# Nanobody design against a Pseudomonas aeruginosa HTH araC/xylS-type domain-containing protein

The starting design is a 117-residue nanobody (VHH) that sits against a mostly helical face of an HTH araC/xylS-type domain-containing protein from Pseudomonas aeruginosa. Every structure and every effect on binding described here is computed, with no experiment behind it.

Target sequence: MHLTVRTLRRRLDDEGSSYRLLLDEVRQALAEELLATGAIRLEEIAERLGYGEVSNFSHAFRRWKGMTPRQYRQRRRLDAMS

Starting nanobody: QVQLVESGGGLVQAGGSLRLSCAASGITSDIIVMAWYRQDPGKQRALVARITSSGSTEYDDSVKGRFTISRDNAKNTVHLQMNSLKPEDTAVYYCNALDYVRFERYWGQGTQVTVSS

A model of the two together, with the target as the first chain:
């Protein structure tokens, strides 16, 4: 299945909140993967996930994980050192 | 389509251990998350543990330190090592997978875990 960003947005508008919840879970998982690399700047991660500003991404991430993206990256780095 | 098959459930005494396994088959290249959920009678399924393809994990607070989720990407399997089991851990446990390209969630059929006192 090949879904573009425009097609996905149109489908969410048409099919309601169930796809919005799933998109949120996918964004969360992708954020975790991108943060785990350690090399990608938070601004770039926010852009790749479709956020206009890093603050919007940080707000969403805090909702998902209970901590900021920067804190999450630091925690992952410390766990890898143990 | 992705198919998930669980195994490893059963009856165990409190304080004992079980290892749940789940094998994914089909088109698995886009699965970003594998997870274990539990369902109590009359309630919605609740996350127990999840793991991403890069190994990022999340646990429900009630199982931290007792359960360990792991994933073998080569075999597309996920495991839940359940130690120090308590009667309140009794539930049906479901394997779950999240496909980030298709935006689909897949479920196994569930495996019963029963912990007697």
């Amino acid at each position: 299945m090949h879904l573009t960003v425009r097609t996905l947005r149109r489908r969410l508008d048409d099919e309601g909140s169930s796809y919005r919840l799933l998109l949120d879970e996918v964004r969360q998982a992708l954020a975790e993967e991108l943060l785990a690399t350690g090399a990608i700047r938070l601004e770039e991660i926010a852009e790749r996930l479709g956020y206009g500003e890093v603050s919007n991404f940080s707000h969403a991430f805090r909702r998902w994980k209970g901590m900021t993206p920067r804190q999450y990256r630091q925690r992952r780095r410390l766990d890898a050192m143990s | 389509q992705v198919q998930l098959v669980e195994s490893g459930g059963g009856l165990v005494q409190a304080g004992g251990s079980l290892r749940l396994s789940c094998a994914a088959s089909g088109i698995t290249s886009d699965i970003i998350v594998m997870a274990w959920y539990r369902q109590d009678p009359g309630k919605q399924r609740a996350l127990v543990a999840r793991i991403t393809s890069s190994g990022s994990t999340e646990y429900d607070d009630s199982v931290k330190g007792r359960f360990t989720i792991s994933r073998d990407n080569a075999k597309n399997t996920v495991h839940l090592q359940m130690n120090s089991l308590k009667p309140e851990d009794t539930a049906v446990y479901y394997c779950n997978a999240l496909d980030y390209v298709r935006f689909e969630r897949y479920w196994g059929q569930g495996t019963q875990v029963t912990v007697s006192s």

Numbering runs sequentially along each chain and follows no antibody scheme. The binder's CDR2 makes polar contacts with target E32, E33, K65 and Y72. CDR3 covers a hydrophobic patch that includes target L22, L23 and V26 and pairs with target E25, while I32 of CDR1 rests on target A29, L30 and E33. Each trial edits the template, meaning the best design so far. Target residues are labelled as such, and all others belong to the binder.

Trial 1. The edits are D30->S and I32->V in CDR1 and D99->S in CDR3. I32 rests on target A29, L30 and E33, and neither aspartate has a steady contact. Together they are predicted to weaken binding. V32 no longer reaches target E33, and S99 only grazes target V26. S56 gains a hydrogen bond to target E32, but R50 and T52 lose their bonds to target E32 and E33, which may explain the drop.

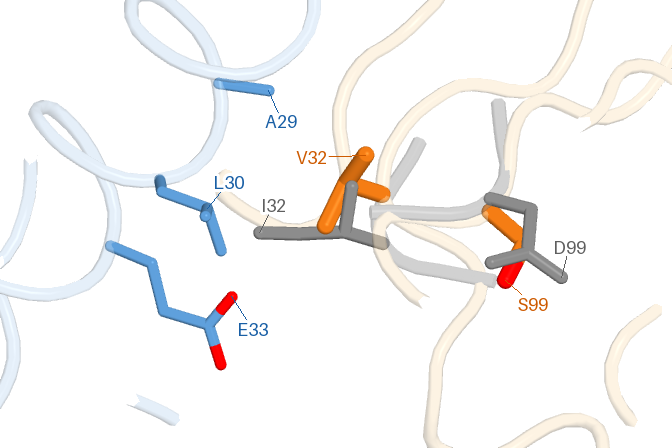
I32->V and D99->S by target A29, L30 and E33, with old side chains gray, new ones orange and target residues blue. These views use one predicted model apiece and draw its polar contacts as dashes; the description keeps to bonds found in a majority of the models.

Trial 2. G55->Y and S56->T alter CDR2, and R105->F alters CDR3. G55 grazes target R76, S56 hydrogen-bonds to target Y72, and R105 forms a salt bridge with target E25. The variant will presumably bind far more weakly than the template. It has no reliable pose. Phenylalanine cannot replace the salt bridge, though the CDR2 edits may also contribute.

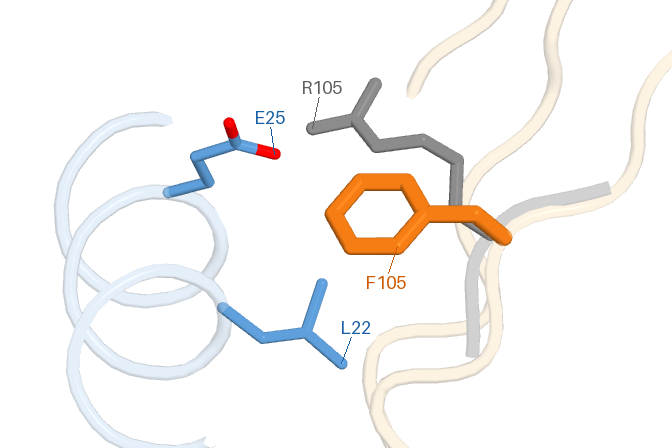
R105->F overlaid on the template's pose, near target L22 and E25.

Trial 3. L98->A and R105->K both fall in CDR3, where L98 lies against target E25 and V26 and R105 pairs with target E25. Predicted binding strength seems far lower than the template's. No dependable pose emerges. Lysine keeps the positive charge, so the loss of leucine's hydrophobic bulk is the likelier cause.

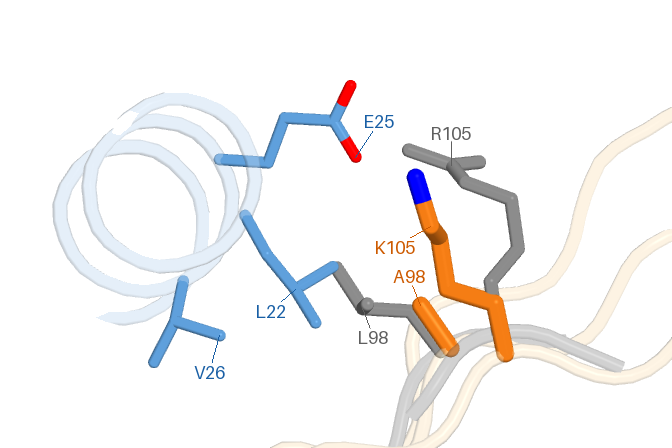
R105->K and L98->A overlaid on the template's pose, near target L22, E25 and V26.

Trial 4. R50->G, S54->G and S56->N change CDR2 residues that bond to target E32, E33 and Y72, respectively. With these edits, the modelled association seems to deteriorate sharply. The binder cannot be placed with confidence. The glycines remove a charge and a hydroxyl facing the target's glutamates and may also loosen the loop.

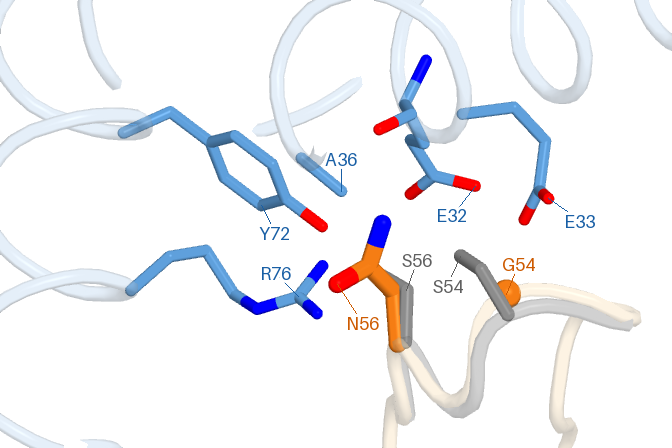
S54->G and S56->N overlaid on the template's pose, near target E32, E33, Y72 and R76.

Trial 5. V33->Y in CDR1 comes with S56->E and E58->Y. V33 brushes target A29, S56 bonds to target Y72, and E58 pairs with target K65 while lying near the like-charged target E32. Predicted affinity stands below the template's. The pose is uncertain. Losing the salt bridge and adding another acid near target E32 are both plausible costs.

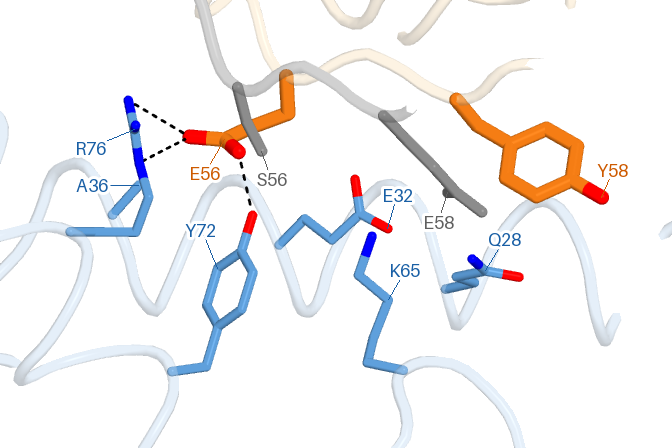
S56->E and E58->Y near target E32, K65 and Y72.

Trial 6. E58->Q neutralizes the partner of target K65, and D99->V replaces a residue with no steady contact. Predicted affinity is about the same as the template's, which is kept. Q58 hydrogen-bonds to target Q28, and S56 to target E32, while I32 and L98 lose some packing. The new bonds and reduced repulsion from target E32 may offset the lost salt bridge.

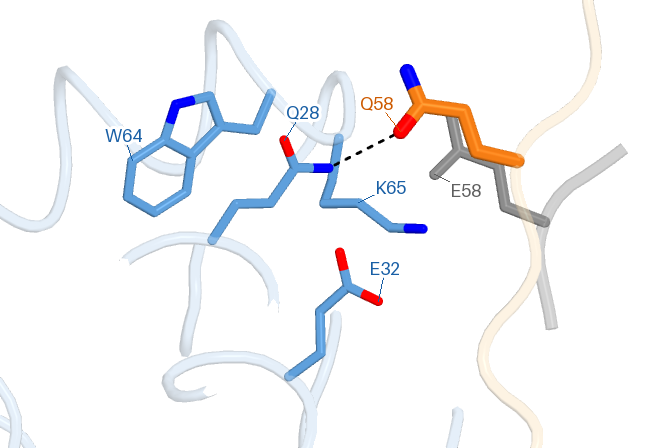
E58->Q near target Q28, E32 and K65.

Trial 7. The edits are I32->Y, S56->Q and D99->I. I32 lies on target A29, L30 and E33, S56 bonds to target Y72, and D99 has no steady partner. The set is predicted to weaken binding greatly. No credible pose results. A tyrosine ring may be too large to sit against the target helix, but it is not tested alone.

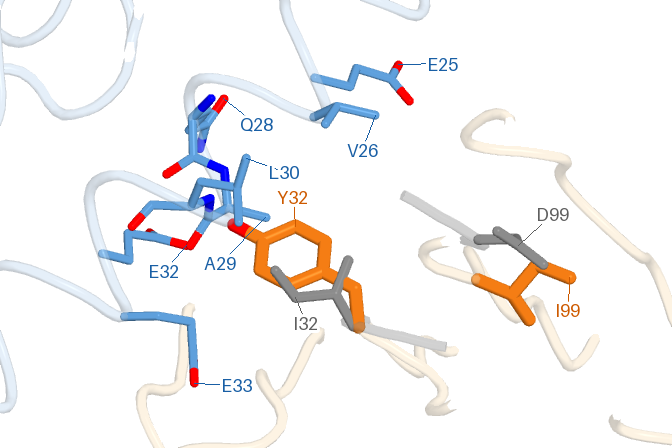
I32->Y and D99->I overlaid on the template's pose, near target V26, A29, L30 and E33.

Trial 8. S54->K and E58->D both lie in CDR2. S54 bonds to target E33 through backbone and side chain, and E58 pairs with target K65. The variant will presumably bind far more strongly, and it becomes the template. K54 packs against target E33, with backbone hydrogen bonds to target E33 and R76. D58 keeps the salt bridge and adds a hydrogen bond to target Q28, while S56 gains one to target E32. The shorter acid may let CDR2 seat more closely, though neither edit is isolated.

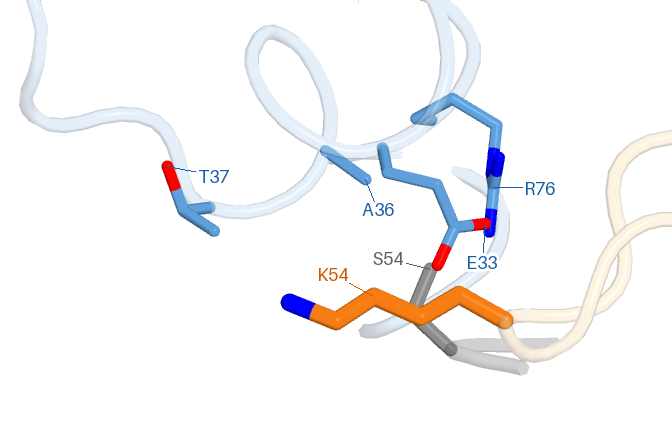
S54->K near target E33, A36 and R76.

Trial 9. The edits are S53->H, D58->R and L98->K. S53 bonds to target E33, D58 to target Q28 and K65, and L98 covers target L22, E25 and V26. Predicted binding strength seems far below the template's. The model finds no settled pose. Arginine would probably repel target K65, and lysine brings a charge onto a largely hydrophobic surface.

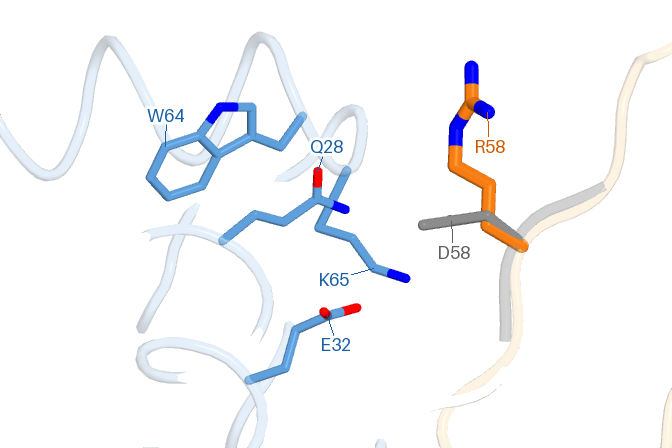
D58->R overlaid on the template's pose, near target Q28, E32 and K65.

Trial 10. K54->S, S56->T and R105->K are made together. K54 contacts target E33 and R76, S56 hydrogen-bonds to target E32, K65 and Y72, and R105 pairs with target E25. The modelled association seems to deteriorate. S54 bonds to target E33 and K105 keeps the salt bridge, but T56 bonds only to target R76. T57 loses its backbone bond to target K65, and D58 its bond to target Q28. Threonine's branched side chain may disturb this network.

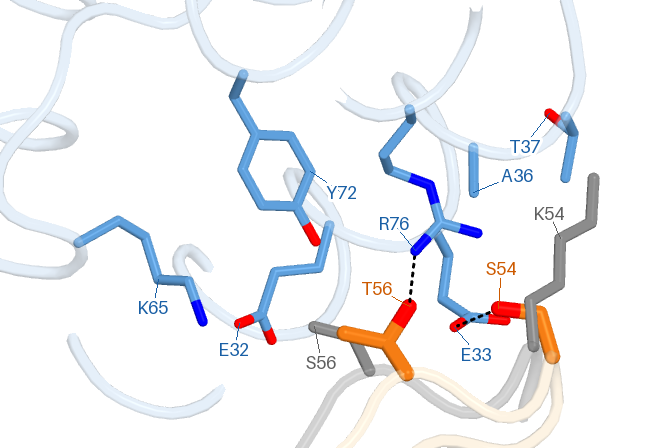
S56->T and K54->S near target E32, E33, K65, Y72 and R76.

Trial 11. I32->V, T57->F and F103->V span all three CDRs. I32 rests on target A29, L30 and E33, the T57 backbone bonds to target K65, and F103 covers target L22, L23 and V26. Predicted affinity stands about level with that of the template, which stays. V32 keeps target A29 and E33, F57 only skims target K65, and V103 settles on target Y19 and L22. The patch apparently does not require an aromatic ring.

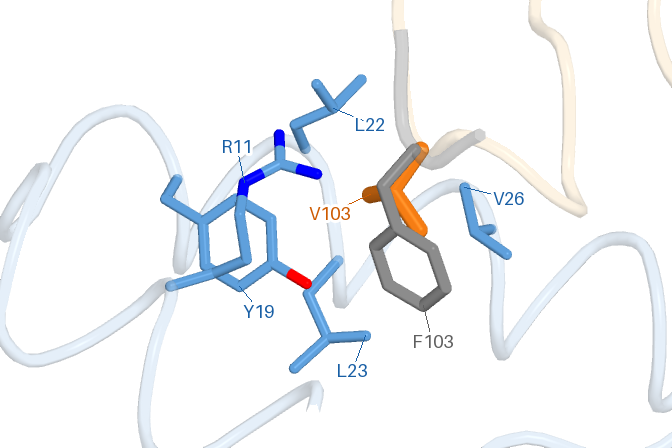
F103->V near target Y19, L22, L23 and V26.

Trial 12. The edits are I32->Y, K54->W and E104->W. I32 lies on target A29, L30 and E33, K54 contacts target E33 and R76, and E104 forms a salt bridge with target R11. Predicted affinity is greatly diminished versus the template. No trustworthy pose is found. The large rings may crowd the interface, and the salt bridge can no longer form.

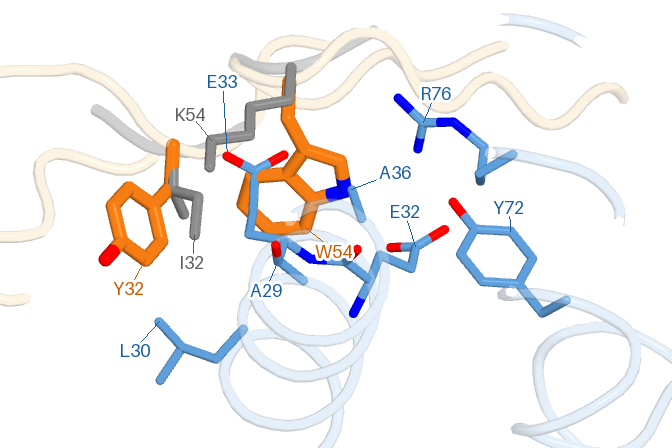
I32->Y and K54->W overlaid on the template's pose, near target A29, L30, E33 and R76.

Trial 13. I32->Y is paired with E104->P, changing the residue on target A29, L30 and E33 and the partner of target R11. The pair is predicted to weaken binding severely. The pose is again unresolved. Every variant with Y32 fares badly, which suggests limited room there, although proline could also distort CDR3.

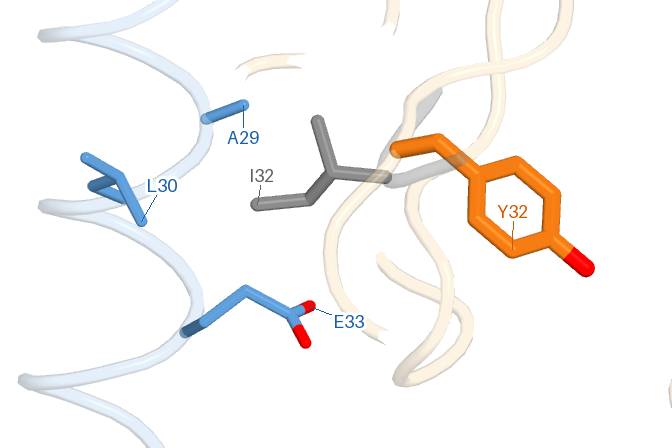
I32->Y overlaid on the template's pose, near target A29, L30 and E33.

Trial 14. S53->Y, K54->L and S56->L alter CDR2. S53 and K54 bond to target E33, K54 also to target R76, and S56 to target E32, K65 and Y72. The variant will presumably bind on par with the template, and it is not carried forward. Y53 and L54 hold target E33 through their backbones, while L56 packs against target E32, E33, A36 and R76. Packing seems to compensate for the lost hydrogen bonds.

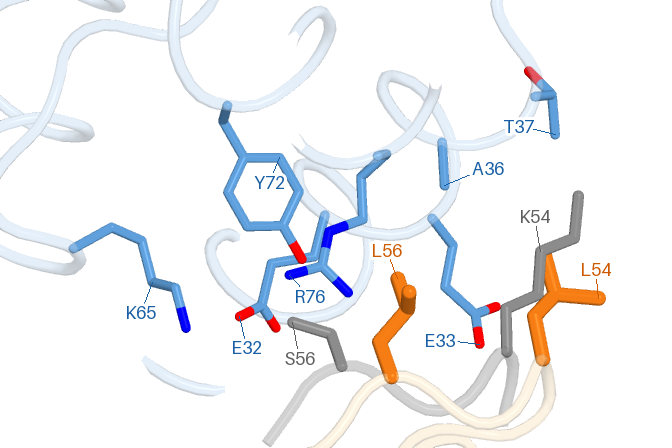
S56->L and K54->L near target E32, E33, A36 and R76.

Trial 15. The edits are K54->S, F103->M and R105->K. K54 contacts target E33 and R76, F103 covers target L22, L23 and V26, and R105 pairs with target E25. Predicted binding strength seems higher, and this variant becomes the template. S54 bonds to target E33 and R76 through backbone and side chain, M103 extends the packing to target Y19, and K105 adds target L22 to its salt bridge. Trial 10 shares two of these edits, so the difference lies in having M103 and keeping S56. Flexible methionine may fit the patch more fully. With K54 gone, D58 is the only edit surviving from trial 8.

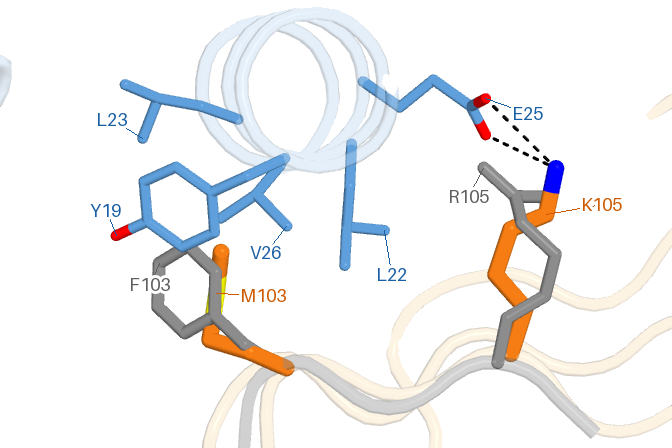
F103->M and R105->K near target Y19, L22, L23, E25 and V26.

Trial 16. D30->S and I32->V in CDR1 come with G55->N. D30 has no steady contact, I32 rests on target A29, L30 and E33, and G55 grazes target R76. The modelled association seems to improve, and all three edits enter the template. V32 touches only target A29, S30 and N55 add no firm contact, and M103 now reaches target T7. These contacts do not clearly explain the gain, and the same CDR1 edits accompany a loss in trial 1.

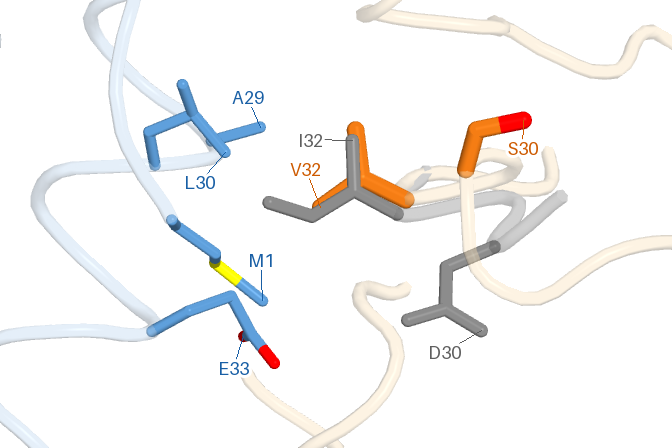
I32->V and D30->S near target M1, A29, L30 and E33.

Trial 17. The edits are R50->L, M103->I and E104->S. R50 pairs with target E32, M103 spans target T7, Y19, L22, L23 and V26, and E104 now just brushes target L22. Predicted affinity stands far below the template's. No firm pose is obtained. Since position 103 tolerates valine in trial 11, the lost R50 salt bridge is the stronger suspect.

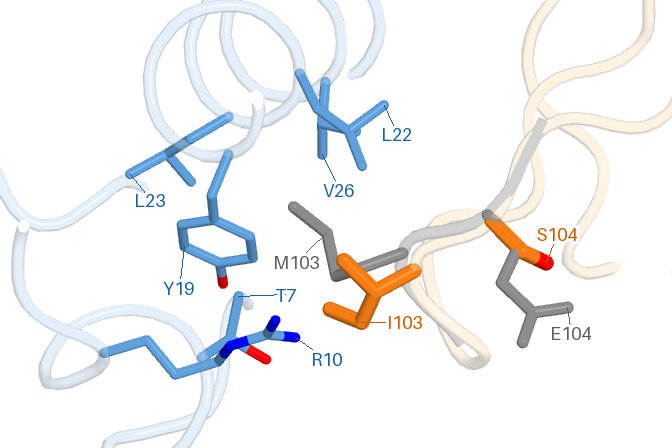
M103->I and E104->S overlaid on the template's pose, near target T7, Y19, L22 and V26.

Trial 18. V32->P and D58->L replace residues that contact target A29 and target Q28 and K65, respectively. Predicted affinity is greatly diminished versus the template. The binder's placement is doubtful. Leucine can form neither of the polar bonds of D58, and proline may bend CDR1.

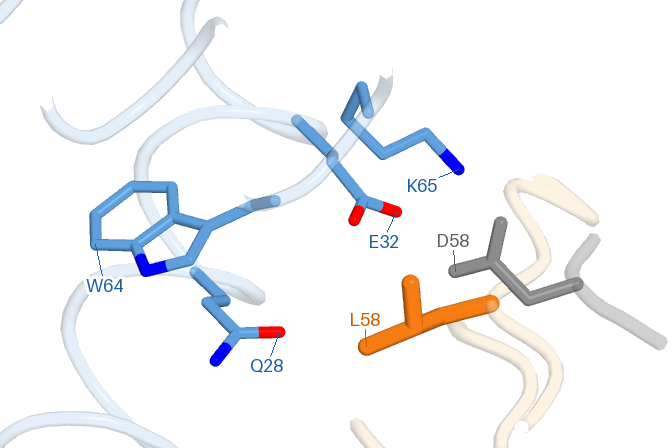
D58->L near target Q28, E32 and K65.

Trial 19. The edits are V33->M, T52->R and M103->Q. V33 brushes target A29, T52 lies on target E32 and bonds to target E33, and M103 fills the hydrophobic patch. They are predicted to weaken binding greatly. There is no convincing pose. Glutamine is probably too polar for the patch, and arginine may be too long despite its complementary charge.

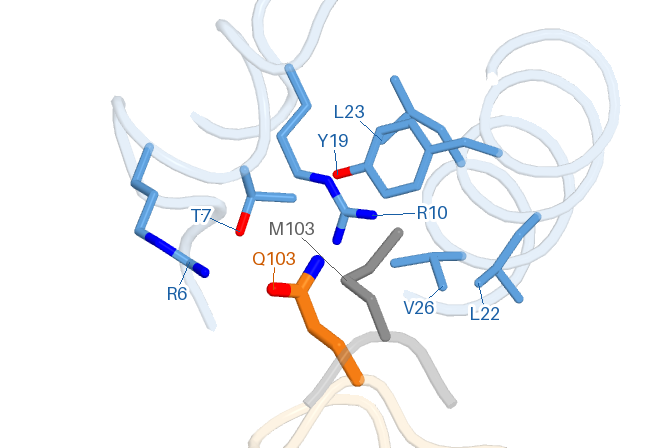
M103->Q overlaid on the template's pose, near target T7, Y19, L22, L23 and V26.

The best design overall comes from trial 16 and carries D30->S, I32->V, G55->N, E58->D, F103->M and R105->K. It has a confidently modelled interface and is predicted to bind far more strongly than the starting design.

Final nanobody: QVQLVESGGGLVQAGGSLRLSCAASGITSSIVVMAWYRQDPGKQRALVARITSSNSTDYDDSVKGRFTISRDNAKNTVHLQMNSLKPEDTAVYYCNALDYVRMEKYWGQGTQVTVSS

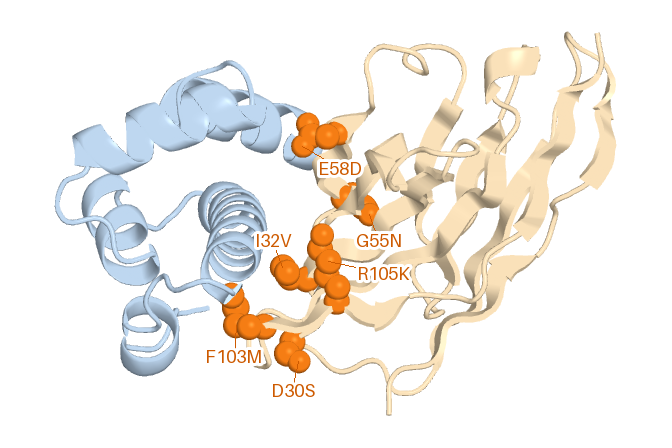
The whole final complex, with the target pale blue, the binder pale orange and the side chains that differ from the start as orange spheres.

The predictions favor a binder that combines a polar CDR2 with a hydrophobic CDR3, though the grouped edits leave each residue's share uncertain. In CDR2 they favor R50 against target E32, small hydroxyl side chains at 52, 54 and 56 for target E32, E33, Y72 and R76, and a short acid at 58 for target K65 and Q28. Leucines at 54 and 56 are tolerated without a predicted gain. In CDR3 they favor L98 and the unedited Y100 over target V26, a flexible hydrophobic residue such as methionine at 103 across target T7, Y19, L22, L23 and V26, and a positive charge at 105 for target E25. Position 32 suits valine or isoleucine against target A29.

The predictions disfavor variants that remove R50, put tyrosine or proline at 32, shrink or charge 98, or make 103 polar. The same holds for those with threonine or larger polar residues at 56, or a basic or bulky hydrophobic residue at 58.